Recognition of a deazaflavin-dependent oxidoreductase by a helical minibinder

A site that mixes nonpolar side chains, exposed backbone and charged groups poses a double problem: a partner must match its shape and compensate polar groups for the water they lose. Here the site belongs to a deazaflavin-dependent oxidoreductase of the nitroreductase family, from Actinomycetes, and the partner is a 63-residue minibinder. All structures and binding effects described here are computed rather than observed.

Target sequence: MTEQSYAVDVGHPPEALLRVINPALGFLLGTPLAGSLRKQLMVLKFTGRKSGRQFAIPLSAHVIDGDLYTLTDAGWKANFRDGRDAQVVYDGKTTAMRGELIRDSAIVPDLYQRCAQSYGVKRAQRMMGLKFRDDRIPTREEFAEAIDRLKLVAIRLTAAT

Starting binder: MPTRKERIAAALALLMLLVFGAERGYLIDPEIAIELARIAGFKMPRKKAREINEELEALRNDT

Predicted structure:
Amino acid sequence: MTEQSYAVDVGHPPEALLRVINPALGFLLGTPLAGSLRKQLMVLKFTGRKSGRQFAIPLSAHVIDGDLYTLTDAGWKANFRDGRDAQVVYDGKTTAMRGELIRDSAIVPDLYQRCAQSYGVKRAQRMMGLKFRDDRIPTREEFAEAIDRLKLVAIRLTAAT
Amino acid sequence: MPTRKERIAAALALLMLLVFGAERGYLIDPEIAIELARIAGFKMPRKKAREINEELEALRNDT
Repeated sequence: MTEQSYAVDVGHPPEALLRVINPALGFLLGTPLAGSLRKQLMVLKFTGRKSGRQFAIPLSAHVIDGDLYTLTDAGWKANFRDGRDAQVVYDGKTTAMRGELIRDSAIVPDLYQRCAQSYGVKRAQRMMGLKFRDDRIPTREEFAEAIDRLKLVAIRLTAAT
Repeated sequence: MPTRKERIAAALALLMLLVFGAERGYLIDPEIAIELARIAGFKMPRKKAREINEELEALRNDT
């Protein structure tokens, strides 16, 4: 009962915990020398619904079945509950997109598991900001438990037409 | 004296700290940000580190 560790938890910050960034993200995403990094990060730009501020935030970019996602448990996710227009800087391009919050318990665990499978067990933990107790990709049920406990969601970004 | 690789690593660490702050809704320790910037080869004034946290705080509160 008190057999403590969760199969999936938020990761302790890696050495990167100790850092701050700035405009280098836009430069790095725009250069060919940043090949794999260019496909790992994006900048999400949107107007906050409560404050009216225009945010430009760097996030991990995840491509799942050809669609671009960001994965988060932060409160700003609520901005996308009913969909929200945004601009996304990704892979050297700025694209007008629409972000839609996905929190359906029938969908999100599968998305997280597929994302983790695409990275492999070690890289998934770094790229998704998670820690896996076992030396393997967690099951869908193990992800479902963590998603419910941690309030993890996905935001799907699709091209605006 | 930091090498070129150490400067790049510090700059990437700065980037990942901000990504983590946005994705988890945390603020950044100004002292850590200032030290990583120094290793990366530039000075980050304490005012600038504070401004970064103000932006992260505004983001966190825009729910």

Each design is made from, and compared with, the best so far, called the working design. Substitutions are always in the binder, and target residues are identified as such.

1. L15F+L17W enlarges two first-helix leucines that rest on target L41 and L18, respectively. When both enter the binder, predicted affinity falls sharply. The rings keep those partners, and F15 adds target P58, so the contacts do not explain the loss. The starting binder remains the working design.

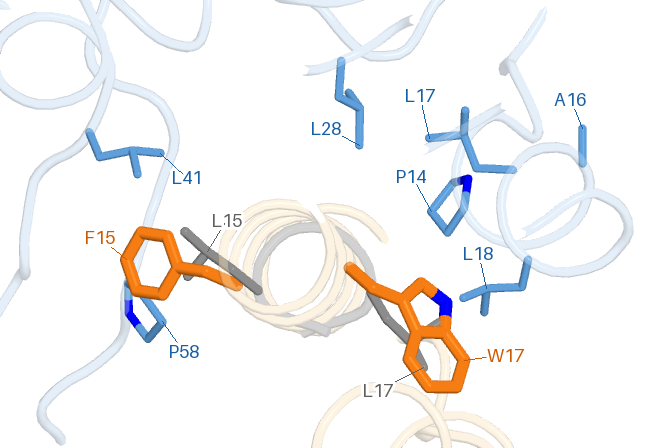
L15F+L17W near target L18, L41 and P58, with old side chains gray, new ones orange and target residues blue. Only one of the repeated predictions is pictured each time, with dashes for its possible hydrogen bonds; the text goes by what most predictions agree on, which may be fewer bonds.

2. A58D+T63W alters a third-helix alanine lying against target R53 and F55, and the terminal threonine, which touches target G75 and hydrogen-bonds through its backbone to target R49. The pair is predicted to make a much looser binder. D58 trades its packing for a salt bridge with target R53, while W63 gains target A78 but loses the backbone bond. Binder D62 also loses a hydrogen bond to target N79, so the tail may be less well seated.

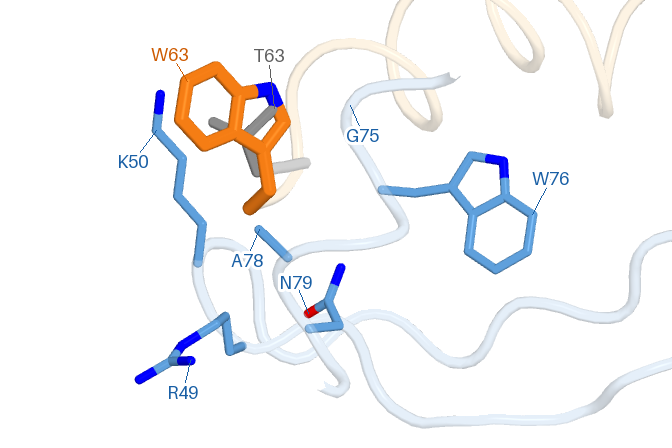
T63W with target R49, G75, A78 and N79.

3. L18I changes a first-helix leucine that only grazes target P58. By calculation, it appears to boost binding. I18 settles against that proline, suggesting that branching nearer the backbone fits this nonpolar spot better. L18I is carried forward.

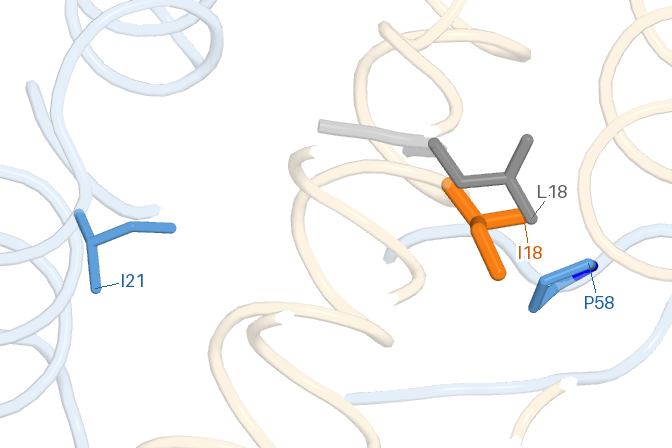
L18I with target I21 and P58.

4. F20H+D62E replaces a first-helix ring skimming target P14, F27 and R126, and a tail aspartate that hydrogen-bonds to the target's R49–S51 backbone, S51 and N79. In this variant, the modelled association is weaker than in the working design. H20 brushes target R126 and G129, and E62 keeps the loop bonds but loses one to target N79. The binder shifts, parting I18 from target P58, and either substitution could be responsible.

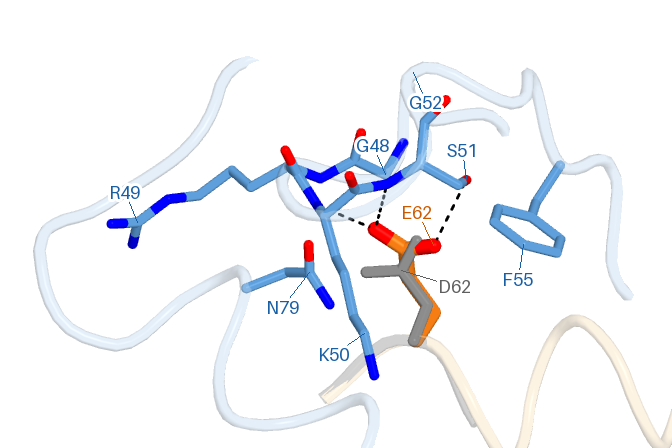
D62E with target R49, K50, S51 and N79.

5. F20Q+R60K changes the same ring and a third-helix arginine in faint contact with target G75 and W76. The predicted outcome for engagement is essentially no change. Q20 just reaches target P13, and K60 has no lasting partner. Both original side chains probably contribute little here. Neither substitution is kept.

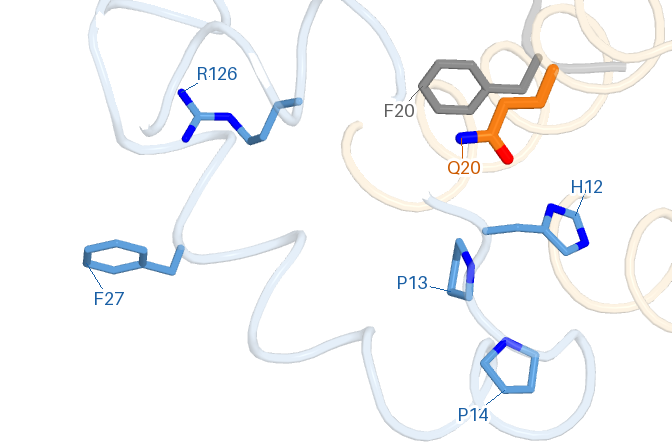
F20Q with target P13, P14, F27 and R126.

6. F42I+E55Y alters a loop residue with no persistent target contact and a third-helix glutamate paired with target R53. In predicted binding, the variant is improved. I42 remains unengaged, while Y55 lies against target R53 and F55 and hydrogen-bonds to the backbone of target A56. A ring with a polar tip may outweigh the lost salt bridge, although its effect is not isolated. Both substitutions join the working design.

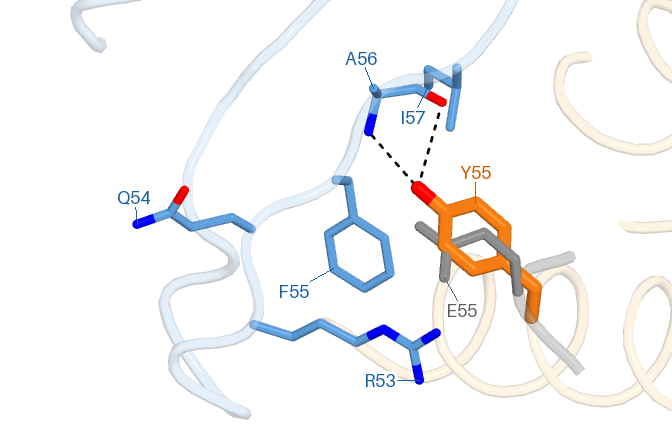
E55Y with target R53, F55 and A56.

7. A9L+R24K lies in the first helix, where A9 meets target L25 and L29, and R24 touches target V10, pairs with target D73 and bonds to the target's G129 backbone. With these substitutions, computed affinity falls. L9 finds no additional partner. K24 bonds to the backbone of target M128 but lacks the salt bridge, a plausible cost, though leucine's bulk may also matter.

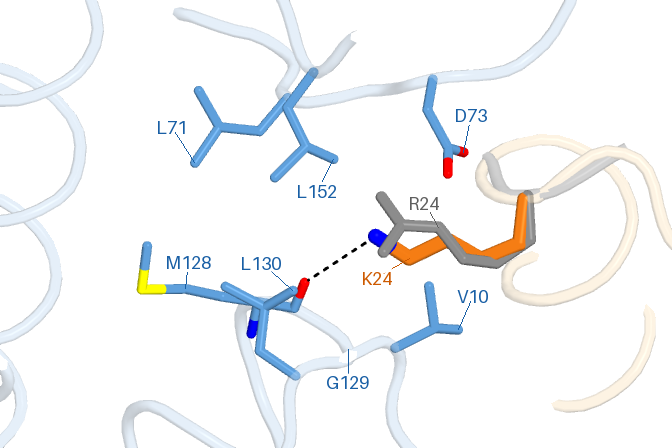
R24K with target V10, D73, M128 and G129.

8. I32E+T63R puts charges at a second-helix position touching target L18 and at the terminus beside target R49 and G75. The binder is expected to be neither appreciably tighter nor looser. E32 meets target P14 and L18, and R63 preserves the threonine's contacts, which may explain the tolerance. The working design stands.

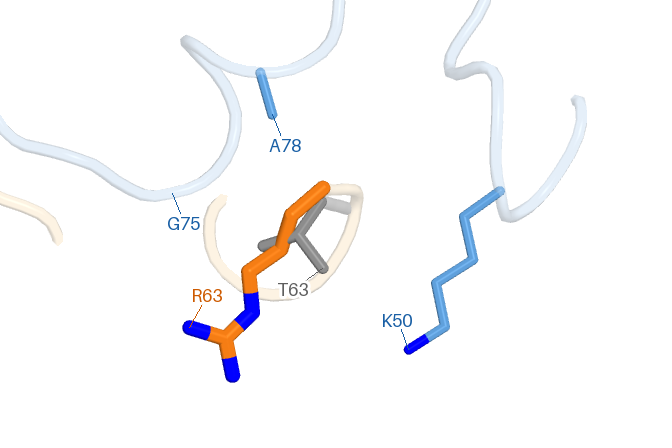
T63R with target K50, G75 and A78.

9. T63K changes only that terminal threonine, with its contacts to target R49 and G75. In the model, it appears neutral and is not retained. K63 still touches target G75 but loses the backbone hydrogen bond, suggesting that this bond is dispensable.

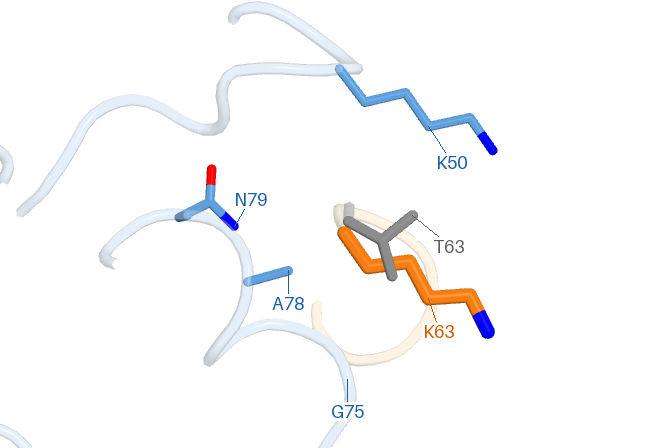
T63K with target K50, G75, A78 and N79.

10. R24Y removes the arginine that engages target V10, D73 and G129. The variant's predicted hold on the target is weaker than the working design's. Y24 lies against target V10, G129 and L152 and bonds to the target's M128 backbone. Like lysine, it forms no salt bridge to target D73, and extra packing seems a poor replacement.

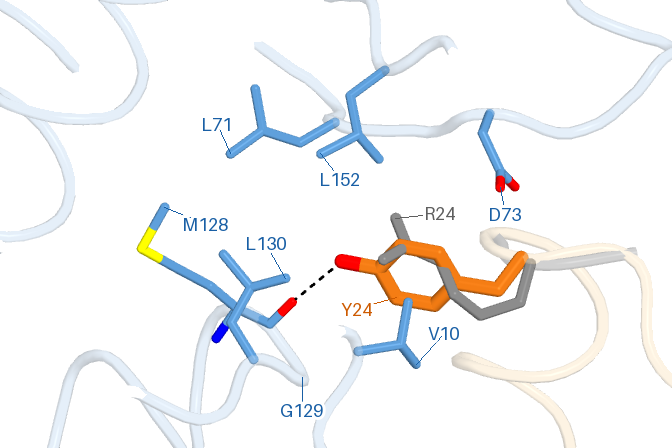
R24Y with target V10, D73, M128, G129 and L152.

11. K5M+A9I changes a first-helix lysine that grazes target L29 and the alanine against target L25 and L29. The computed outcome for engagement is a loss. M5 now rests on target L29 and I9 adds target I21, so the contacts offer no clear reason. Both enlargements of A9 accompany losses, but neither is tested alone.

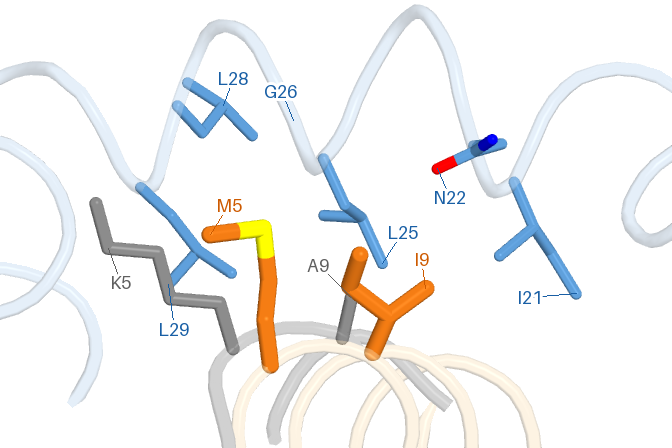
K5M+A9I with target I21, L25 and L29.

12. A22T enlarges a first-helix alanine whose backbone hydrogen-bonds to target W76. Predicted binding is about unchanged. T22 keeps that bond, touches target I57 and bonds to the backbone of target P58. The cost of stripping water from its hydroxyl may cancel these gains. The working design keeps alanine.

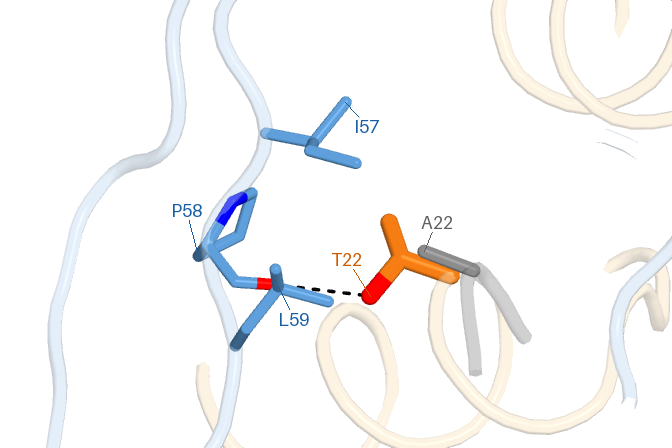
A22T with target I57, P58 and L59.

13. F20Q+T63P replaces the ring now skimming target R126 and G129 and the threonine at target R49 and G75. When the pair is introduced, predicted affinity drops steeply. Q20 has no stable partner, and P63 keeps the backbone bond but leaves target G75. Binder L15 and I32 also lose packing. Since F20Q is tolerated in design 5, suspicion falls on proline's rigidity, though the backgrounds differ.

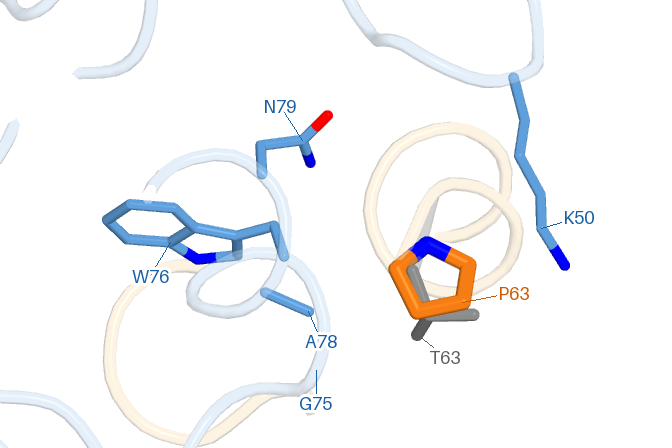
T63P with target K50, G75, W76 and N79.

14. E6V+E23K replaces two first-helix glutamates. E6 scarcely reaches target L25, whereas E23 hydrogen-bonds to the side chain and backbone of target S60 and, through its own backbone, to target T72 and D73. The pair is predicted to make a far looser binder. No reliable bound arrangement emerges, so new contacts cannot be assigned. A likely cause is that lysine cannot accept the hydrogen bonds from target S60, although E6V may contribute.

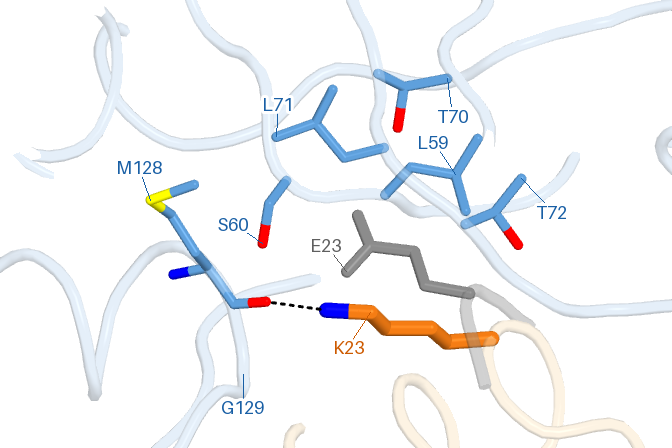
E23K with target L59, S60 and T72.

15. L17I changes a first-helix leucine that by now lacks a consistent target partner. By calculation, it appears neutral. I17 and binder F20 both gain contact with target P14, perhaps too peripheral to matter. The substitution is not carried forward.

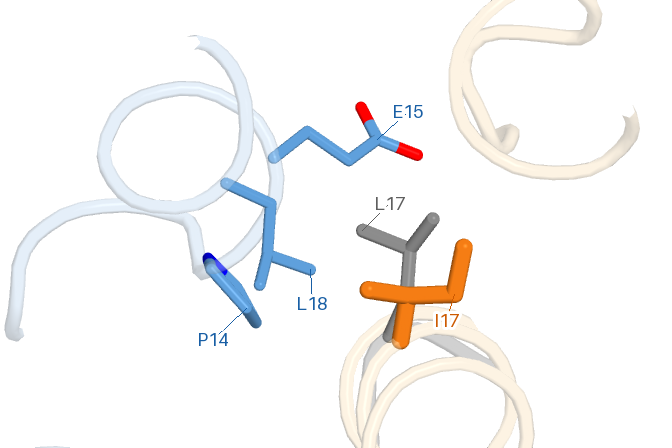
L17I with target P14, E15 and L18.

16. E23D+L36A shortens the glutamate bonded to target S60 and a second-helix leucine without regular target contact. In this variant, the modelled association is far weaker. D23 keeps its backbone bond to target T72 but loses those to target S60 and D73, while A36 brushes target I21. Reach, and not charge alone, probably matters at position 23, though trimming L36 could also disturb the binder's fold.

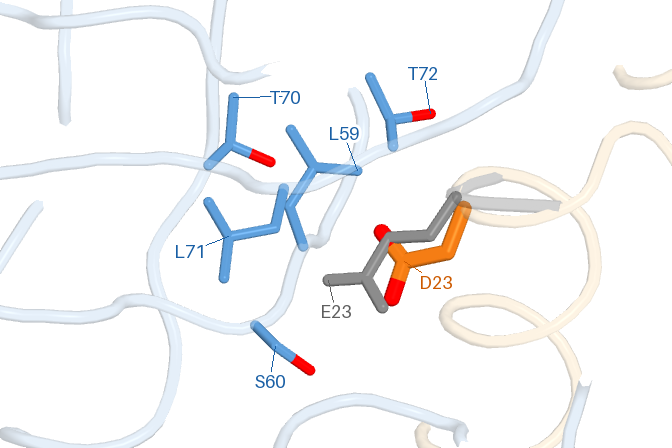
E23D with target L59, S60 and T72.

17. M16R+A22V changes a first-helix methionine lightly touching target L41 and S60, and the alanine bonded to target W76. The predicted outcome for engagement is an improvement. V22 keeps the backbone bond and nestles among target I57, L59 and W76, a nonpolar patch that may suit valine better than threonine. R16 hydrogen-bonds to target Q40, despite the nearby positive charge of target R126. Their contributions cannot be separated, and both are carried forward.

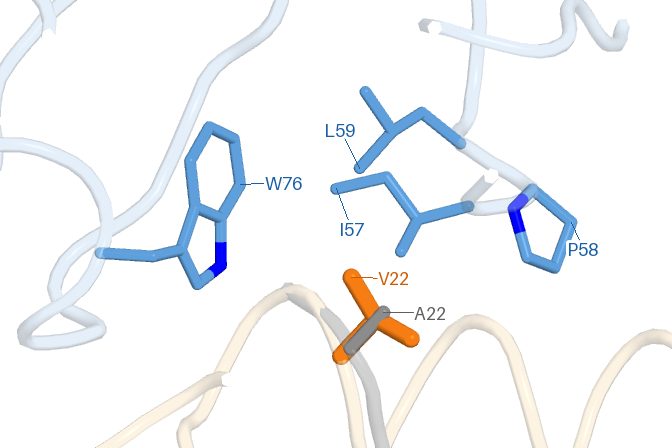
A22V with target I57, P58, L59 and W76.

18. V19Y+R60F replaces a first-helix valine seated on target P58 and L59, and the arginine at the edge of target G75 and W76. In computed binding, the variant is impaired. Y19 exchanges target L59 for L41, and F60 leans on target W76. Binder E6 and F20 lose contacts, hinting that one or both rings unsettle the fit.

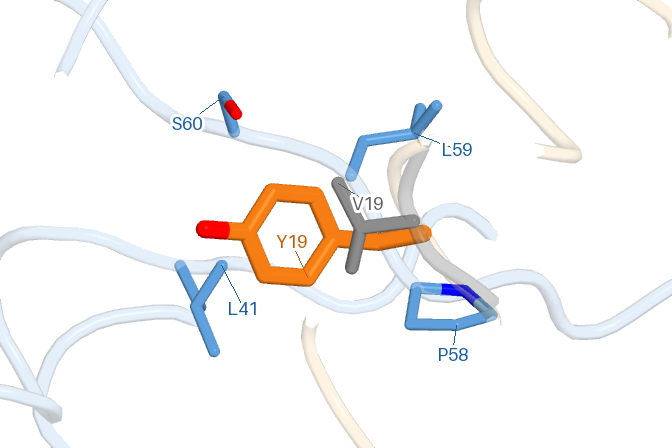
V19Y with target L41, P58, L59 and S60.

The best design overall is design 17, which carries M16R+L18I+A22V+F42I+E55Y and is predicted to bind far better than the starting binder.

Final binder: MPTRKERIAAALALLRLIVFGVERGYLIDPEIAIELARIAGIKMPRKKAREINEYLEALRNDT

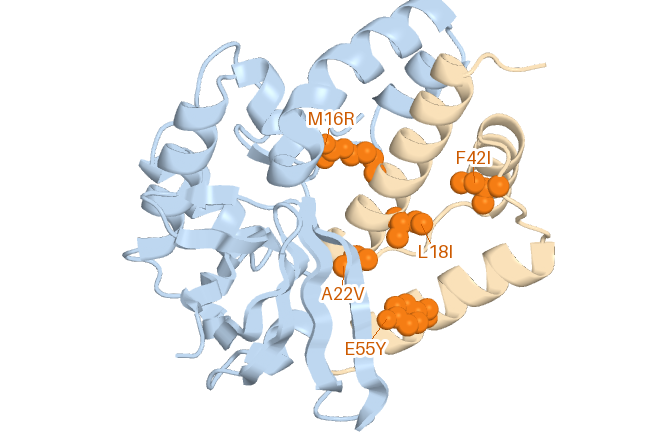
The whole final complex, with the target pale blue, the binder pale orange and side chains that differ from the start as orange spheres.

The predictions favor a first helix that combines precise polar contacts with compact nonpolar ones. They prefer glutamate at binder position 23, reaching target S60, and arginine at 24, pairing with target D73. Binder L12 and L15 cover target L37 and L41, while V19 and V22 cover the target's I57–L59 strand and W76. Isoleucine at 18 is the only gain traced to a single substitution. Binder R16 with V22, and I42 with Y55, are supported as pairs. Toward the other end, binder Y55 and L59 meet target F55, and binder D62 grips the target's R49–S51 loop.

The predictions disfavor replacing R24 with tyrosine and, on the less certain evidence of paired substitutions, shortening E23 or reversing its charge, lengthening D62, enlarging A9, or placing aromatic rings at 15, 17 and 19. Position 63 accepts threonine, lysine or arginine, whereas tryptophan and proline each accompany a large predicted loss. Added contacts alone are an unreliable guide at this site, where the models tend to reward snug packing that leaves the polar anchors in place.